Client: My target is a virion structural protein. What site does my 89-residue minibinder address?

Target sequence: MSMTPINYNLVVKELSNGLVALDSDEAKRLNFRPGLDLSEFRTIRYGAGRQRGVTAHAVDMAAKHRGSVLYLVHAVALRDEVVEKFHAKASGDGWLTVHSGYLPENWQNATGSGLSGYEKFSLVIVDEAGFFFNKFSFDKIYRSLADVVTPDVVIHLIN

Starting binder: MSEKERYLKKIEERMKKLEEIAKDPAMSPKTRRYAERFLKRAKKRVEQIKKSNVSDEKKEEYYEALANDIKDELKDLKILERVEKAKAQ

Computed backbone of the complex, before any changes:
Amino acid sequence: MSMTPINYNLVVKELSNGLVALDSDEAKRLNFRPGLDLSEFRTIRYGAGRQRGVTAHAVDMAAKHRGSVLYLVHAVALRDEVVEKFHAKASGDGWLTVHSGYLPENWQNATGSGLSGYEKFSLVIVDEAGFFFNKFSFDKIYRSLADVVTPDVVIHLIN
Amino acid sequence: MSEKERYLKKIEERMKKLEEIAKDPAMSPKTRRYAERFLKRAKKRVEQIKKSNVSDEKKEEYYEALANDIKDELKDLKILERVEKAKAQ
Repeated sequence: MSMTPINYNLVVKELSNGLVALDSDEAKRLNFRPGLDLSEFRTIRYGAGRQRGVTAHAVDMAAKHRGSVLYLVHAVALRDEVVEKFHAKASGDGWLTVHSGYLPENWQNATGSGLSGYEKFSLVIVDEAGFFFNKFSFDKIYRSLADVVTPDVVIHLIN
Repeated sequence: MSEKERYLKKIEERMKKLEEIAKDPAMSPKTRRYAERFLKRAKKRVEQIKKSNVSDEKKEEYYEALANDIKDELKDLKILERVEKAKAQ
């Protein structure tokens, strides 16, 4: 019966209602360490199983985003597909950085973090997040993200 | 002689390729802008690493990561140019 495509934009909108601004009174009161504040306040999790269009949604979201996007995949082979789809959809001068996993030095290089100059990521997407975090430590990833994201970042864990 | 010098040499070679793309009038305007933008960032990052107070071992990690990032960007620029040429047809 339900062959209707999933409206991921609506899913994101509804889940985003629960996000907590890092400079809010609530965030300051709870005072979570860097990284934990991101997982608790700036992360939304969604997906509907294989081949339900979530990757197409993620690429579209990245292409429309005003700011720098960090797109994490669990395998190098998926990078090229994401890059191609992004440029097919993006019309502006958006900045997409696609990485296959753990390498905070690469992320720091991409943003110039801790040294100056570059635009930190305001959107983070972890595609096929189950596979990704089976390979890489959730805590290590989030601690590394804390150095390279804006205070208003939204982190999407997509399955 | 060292691993640091090896990666810096790779970085320099790959930045030259970025510069060639950025200046190539046969490339689409978007591809040239992306190459120039990345080249500028890569040059700044090399200087940041050189001036940092981290250990030589940590600098090598940063240089290796940067060399790999430039390699990936060169590949991604080929993808971008292919997409831009397809749009123009």

Consultant: The site spans helices, strands and loops, mixing aromatic and charged side chains, and the binder meets it with helices 2 and 3. Every structure and binding effect discussed here is computed, and none is measured.

Client: I'm deciding whether to order the p.Arg37Trp variant. Does it bind better or worse than the starting design?

Consultant: Far worse; predicted binding drops sharply. Binder Arg37, in helix 2, hydrogen-bonds to the backbone of target Asp93 and Gly94 and rests against Trp95. With tryptophan, no reliable binding arrangement emerges. A rigid ring probably cannot reproduce arginine's reach and hydrogen bonds. The starting design remains the incumbent, meaning the best so far.

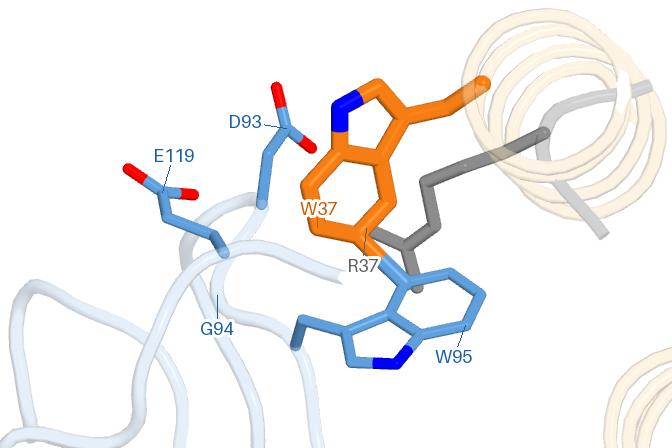
The p.Arg37Trp substitution near target Asp93, Gly94, Trp95 and Glu119, with the old side chain gray, the new one orange and target residues blue. The close-ups each come from a single predicted structure, whose polar contacts are dashed; the description keeps to bonds found in a majority of the models.

Client: Consider p.Tyr62Ala + p.Asp72Phe. Does it raise, lower or preserve binding?

Consultant: It raises predicted binding. Both positions are in helix 3. Tyr62 touches target Glu105 and Asn109, whereas alanine has no lasting contact. Phe72 lies against target Arg79, as aspartate does, but offers a broad aromatic face that may suit arginine's flat, charged end. Neither substitution can take sole credit, and both enter the incumbent.

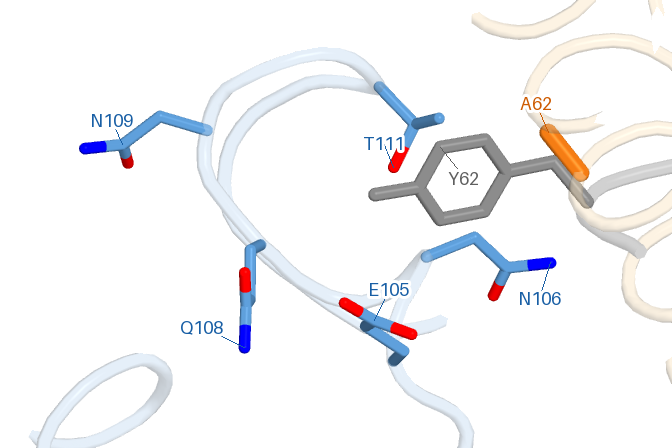
The p.Tyr62Ala substitution, with target Glu105, Asn106 and Asn109.

Client: Is the interaction likely to be reinforced by p.Arg37Val?

Consultant: No, it is predicted to be undermined. Valine still touches target Trp95, but the hydrogen bond to the Asp93 backbone disappears and the binder shifts. Together with the tryptophan result, this suggests that position 37 needs more than hydrophobic contact. Arg37 stays.

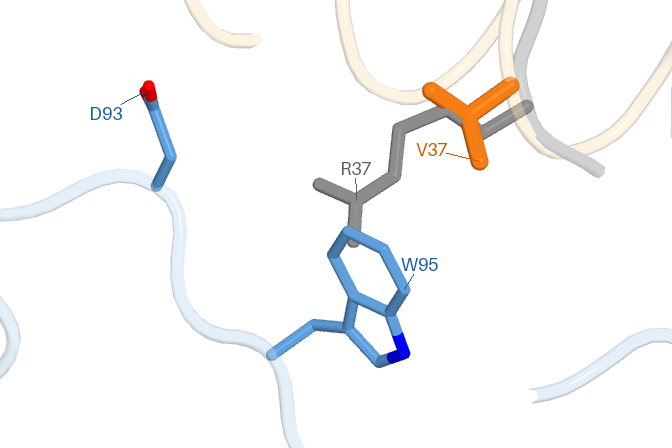
The p.Arg37Val substitution beside target Asp93 and Trp95.

Client: For my report, what is the expected effect of p.Lys75Asp?

Consultant: It is expected to diminish binding. Lys75, in helix 3, forms a salt bridge with target Asp80. Aspartate has no stable contact and is probably repelled by that acid. The binder also moves, losing contacts with target Trp95, Gly117 and Glu84, although its Tyr34 gains a backbone hydrogen bond. Lys75 is retained.

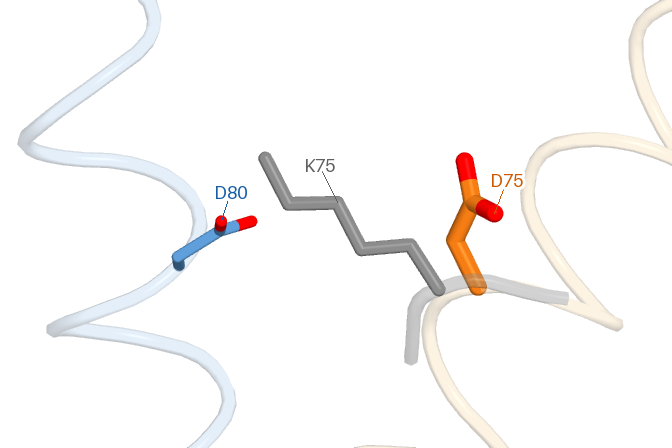
The p.Lys75Asp substitution with target Asp80.

Client: What happens to binding if we go with p.Phe38Thr?

Consultant: Nothing really; the prediction is roughly unchanged. Phe38, in helix 2, leans on target Trp95, which threonine only grazes. That aromatic contact therefore seems to contribute little. The incumbent keeps Phe38.

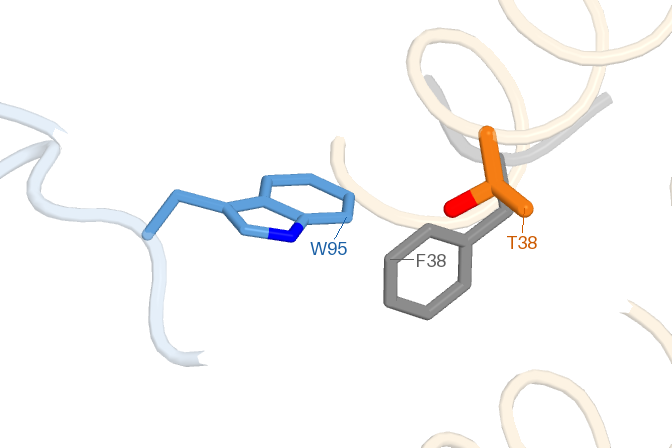
The p.Phe38Thr substitution next to target Trp95.

Client: Is the p.Asp76Glu + p.Val83Ala variant stronger or weaker than the incumbent?

Consultant: Much weaker, as modelled. In helix 3, Asp76 forms a salt bridge with target Arg79; the longer glutamate trades this for a hydrogen bond to target His87. Binder Ala83 keeps valine's contact with His87 but loses target Glu84 and Ala88, and the binder shifts. This variant cannot separate the two effects, and neither substitution is kept.

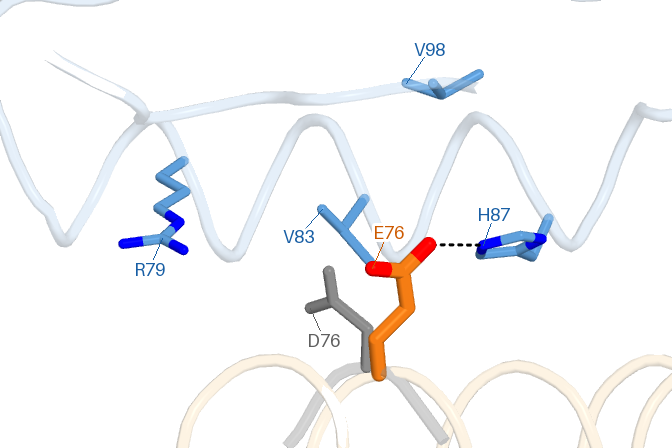
The p.Asp76Glu substitution among target Arg79, Val83, His87 and Val98.

Client: Before I order p.Asp76Tyr, does it bind better or worse than the incumbent?

Consultant: Far worse, by prediction. Tyrosine gives up the salt bridge to target Arg79 while hydrogen-bonding to target His87 and the Leu96 backbone. Its large ring may fit poorly here, so extra hydrogen bonds need not mean a better interface. The incumbent stands.

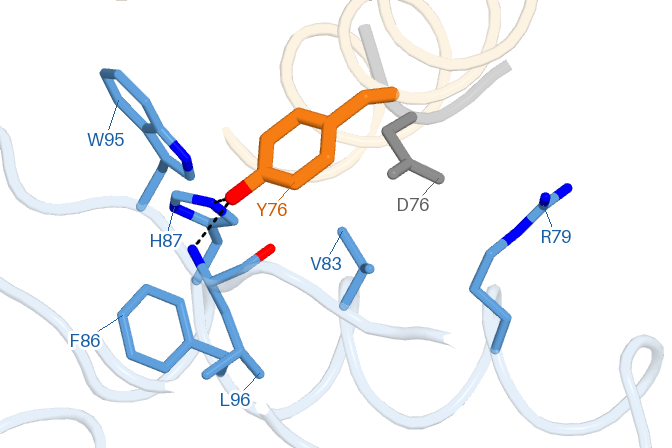
The p.Asp76Tyr substitution with target Arg79, Val83, His87 and Leu96.

Client: Take p.Ile49Leu + p.Leu80Glu. Does it raise, lower or preserve binding?

Consultant: It lowers predicted binding greatly, leaving no dependable placement on the target. In the incumbent, Ile49 in helix 2 has no persistent target contact, while Leu80 in helix 3 sits against target His87. Putting a charge at that packing position is the likelier cause, though it is not isolated. Both substitutions are dropped.

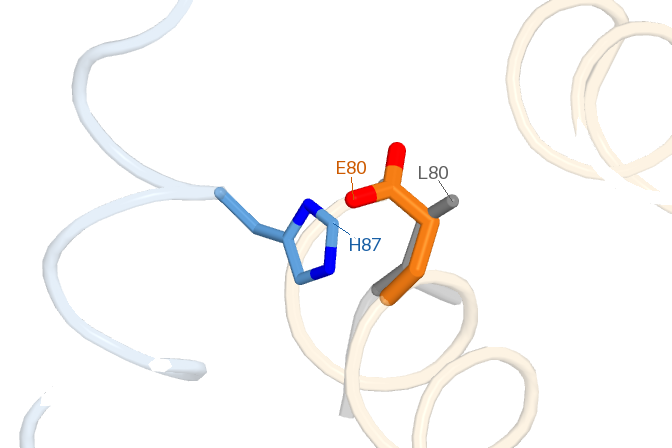
The p.Leu80Glu substitution beside target His87.

Client: Is p.Glu73Leu + p.Asp76Gln likely to reinforce the interaction?

Consultant: No, it is predicted to undermine it severely. Both new helix 3 side chains reach target Trp95, which neither original does. However, the salt bridge to target Arg79 goes, and binder Arg37 loses its own contact with Trp95. The new contacts may displace more useful ones. Neither substitution carries forward.

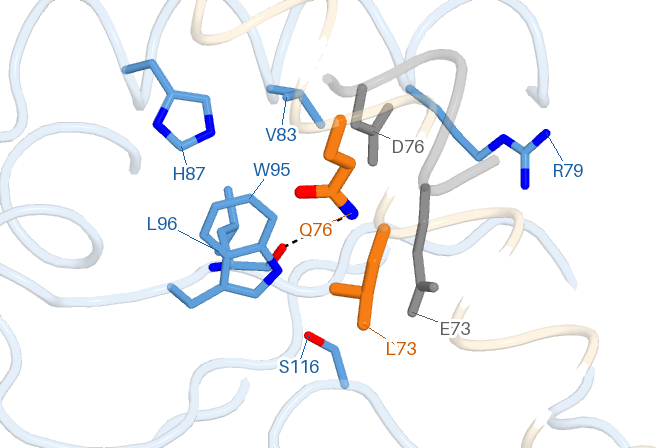
The p.Glu73Leu + p.Asp76Gln substitutions with target Arg79, Val83, His87 and Trp95.

Client: I need a short answer: what is the expected effect of p.Asp76His?

Consultant: It is expected to enhance binding, and His76 joins the incumbent. Histidine loses the salt bridge to target Arg79, stays against target Val83 and hydrogen-bonds to His87. Binder Tyr34 gains a hydrogen bond to the target's Leu96 backbone, while binder Arg37 loses its bond to Asp93. Glutamate and tyrosine also bond to His87, so that bond alone is no explanation; the compact polar ring may simply fit better.

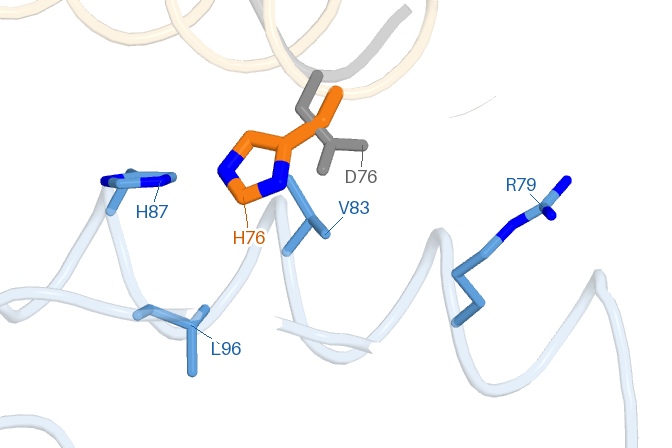
The p.Asp76His substitution among target Arg79, Val83, His87 and Leu96.

Client: What happens if we go with p.Lys44Asn + p.His76Thr?

Consultant: Predicted binding gets much weaker. In helix 2, asparagine loses lysine's contact with target Gly117. Thr76 still touches target Val83 but makes no hydrogen bond to His87. Both replacements may be too short, though their shares of the loss are unknown. Lys44 and His76 stay.

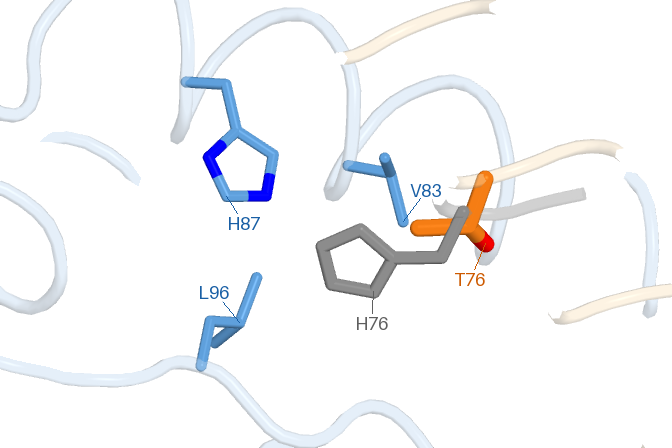
The p.His76Thr substitution with target Val83, His87 and Leu96.

Client: Is p.Phe72Trp + p.His76Phe a stronger or weaker binder than the incumbent?

Consultant: Far weaker in the prediction, with no convincing bound arrangement. Binder Phe72 normally nestles against target Arg79 and Val98, where tryptophan may be too bulky. Phenylalanine at 76 retains a ring but cannot make histidine's hydrogen bond to target His87. Either could be responsible, and neither is adopted.

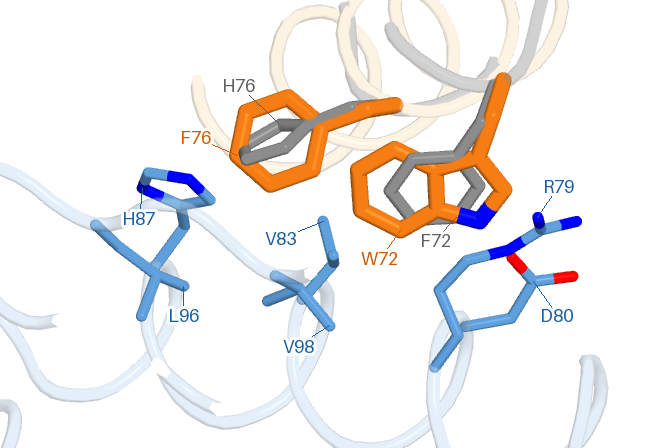
The p.Phe72Trp + p.His76Phe variant laid onto the incumbent's pose, with target Arg79, Val83, His87 and Val98.

Client: I'm weighing an order for p.Ser52Leu + p.Val83Ala. Does it bind better or worse?

Consultant: Neither; predicted binding is about the same. Binder loop position 52 touches target Thr111 with either side chain, and binder position 83 likewise keeps target His87. This hints that glutamate drives the loss in p.Asp76Glu + p.Val83Ala, although the backgrounds differ. The incumbent is unchanged.

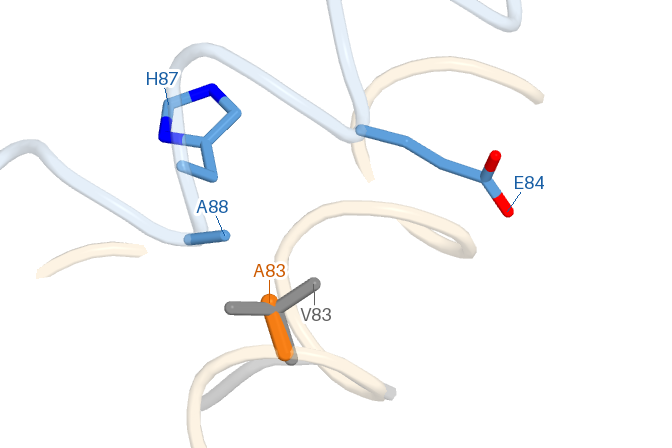
The binder's p.Val83Ala substitution near target Glu84, His87 and Ala88.

Client: Consider p.Gln48Leu + p.Lys58Val. Is binding raised, lowered or preserved?

Consultant: Raised, according to the prediction. Leu48, in helix 2, gives up glutamine's hydrogen bond to target Ser116 but stays against it. In helix 3, Lys58 only brushes target Asn106, whereas valine settles against both Asn106 and Trp107. Binder Ser52 also reaches Trp107, and binder Arg41 gains a salt bridge to target Glu119. Better nonpolar cover of Trp107 is a plausible reason, but the credit belongs to the pair, and both enter the incumbent.

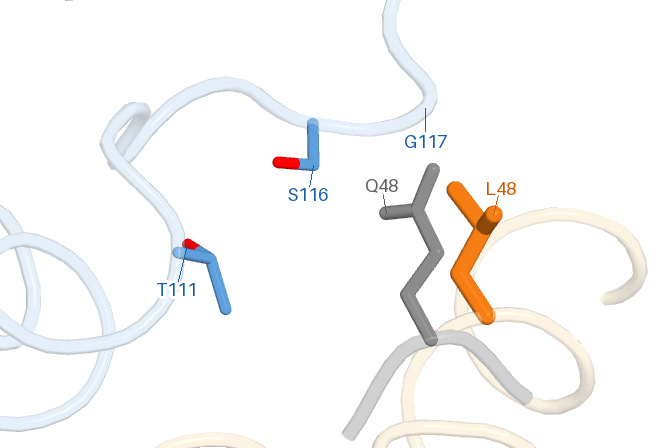
The p.Gln48Leu substitution with target Thr111, Ser116 and Gly117.

Client: Is the interaction likely to be reinforced by p.Ile49Phe?

Consultant: No, it is predicted to be left as is. Binder Ile49 now touches target Trp107, and phenylalanine does the same. Elsewhere, contacts appear with target Trp95, Ser116 and Glu105, while binder Arg37 loses a salt bridge to Glu119, so the changes may cancel. Ile49 stays.

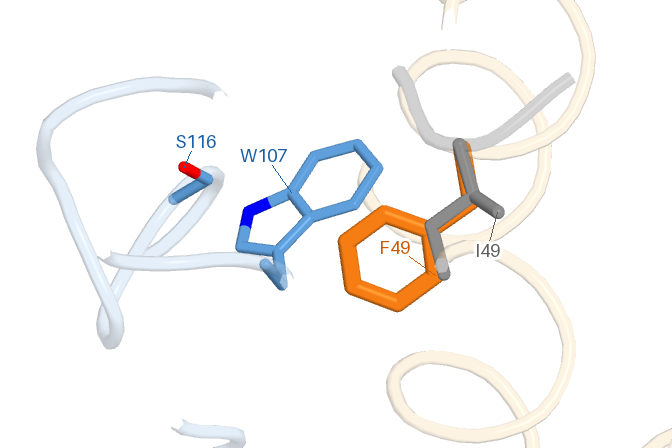
The p.Ile49Phe substitution beside target Trp107 and Ser116.

Client: Which design is best overall?

Consultant: The one carrying p.Gln48Leu + p.Lys58Val + p.Tyr62Ala + p.Asp72Phe + p.Asp76His, which is predicted to bind far better than the start, with a confidently modelled interface.

Final binder: MSEKERYLKKIEERMKKLEEIAKDPAMSPKTRRYAERFLKRAKKRVELIKKSNVSDEVKEEAYEALANDIKFELKHLKILERVEKAKAQ

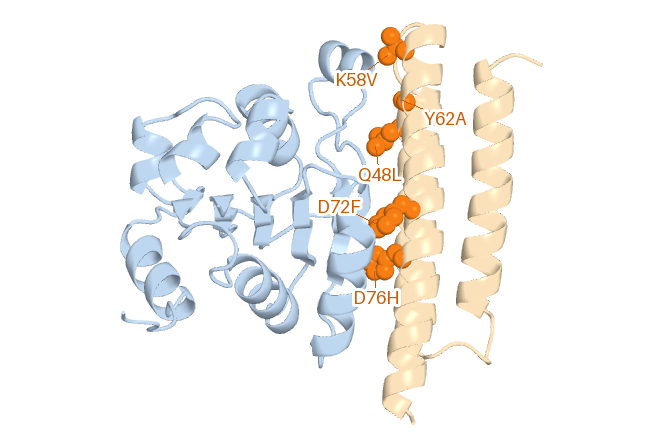
The whole final complex, with the target pale blue, the binder pale orange and side chains that differ from the start as orange spheres.

Client: What does this target want from a binder?

Consultant: Along helix 3, the predictions favor a compact polar ring, histidine, at binder position 76 beside target Val83 and His87, and a positive charge at 75 facing target Asp80. Paired substitutions suggest, less certainly, phenylalanine at 72 against target Arg79 and leucine at 80 against His87. They also support leucine at 48 by target Ser116, and small nonpolar residues at 58 and 62 around target Trp107. In helix 2, arginine is favored at 37, where it lies along target Trp95 and pairs with Glu119 in the final design.

Binder positions 38, 49, 52 and 83 appear more tolerant. The predictions argue against hydrophobic replacements at 37, an acid at 75 and probably at 80, and tyrosine at 76. Glutamate, glutamine, threonine and phenylalanine at 76 also look unfavorable, though each comes with a second substitution.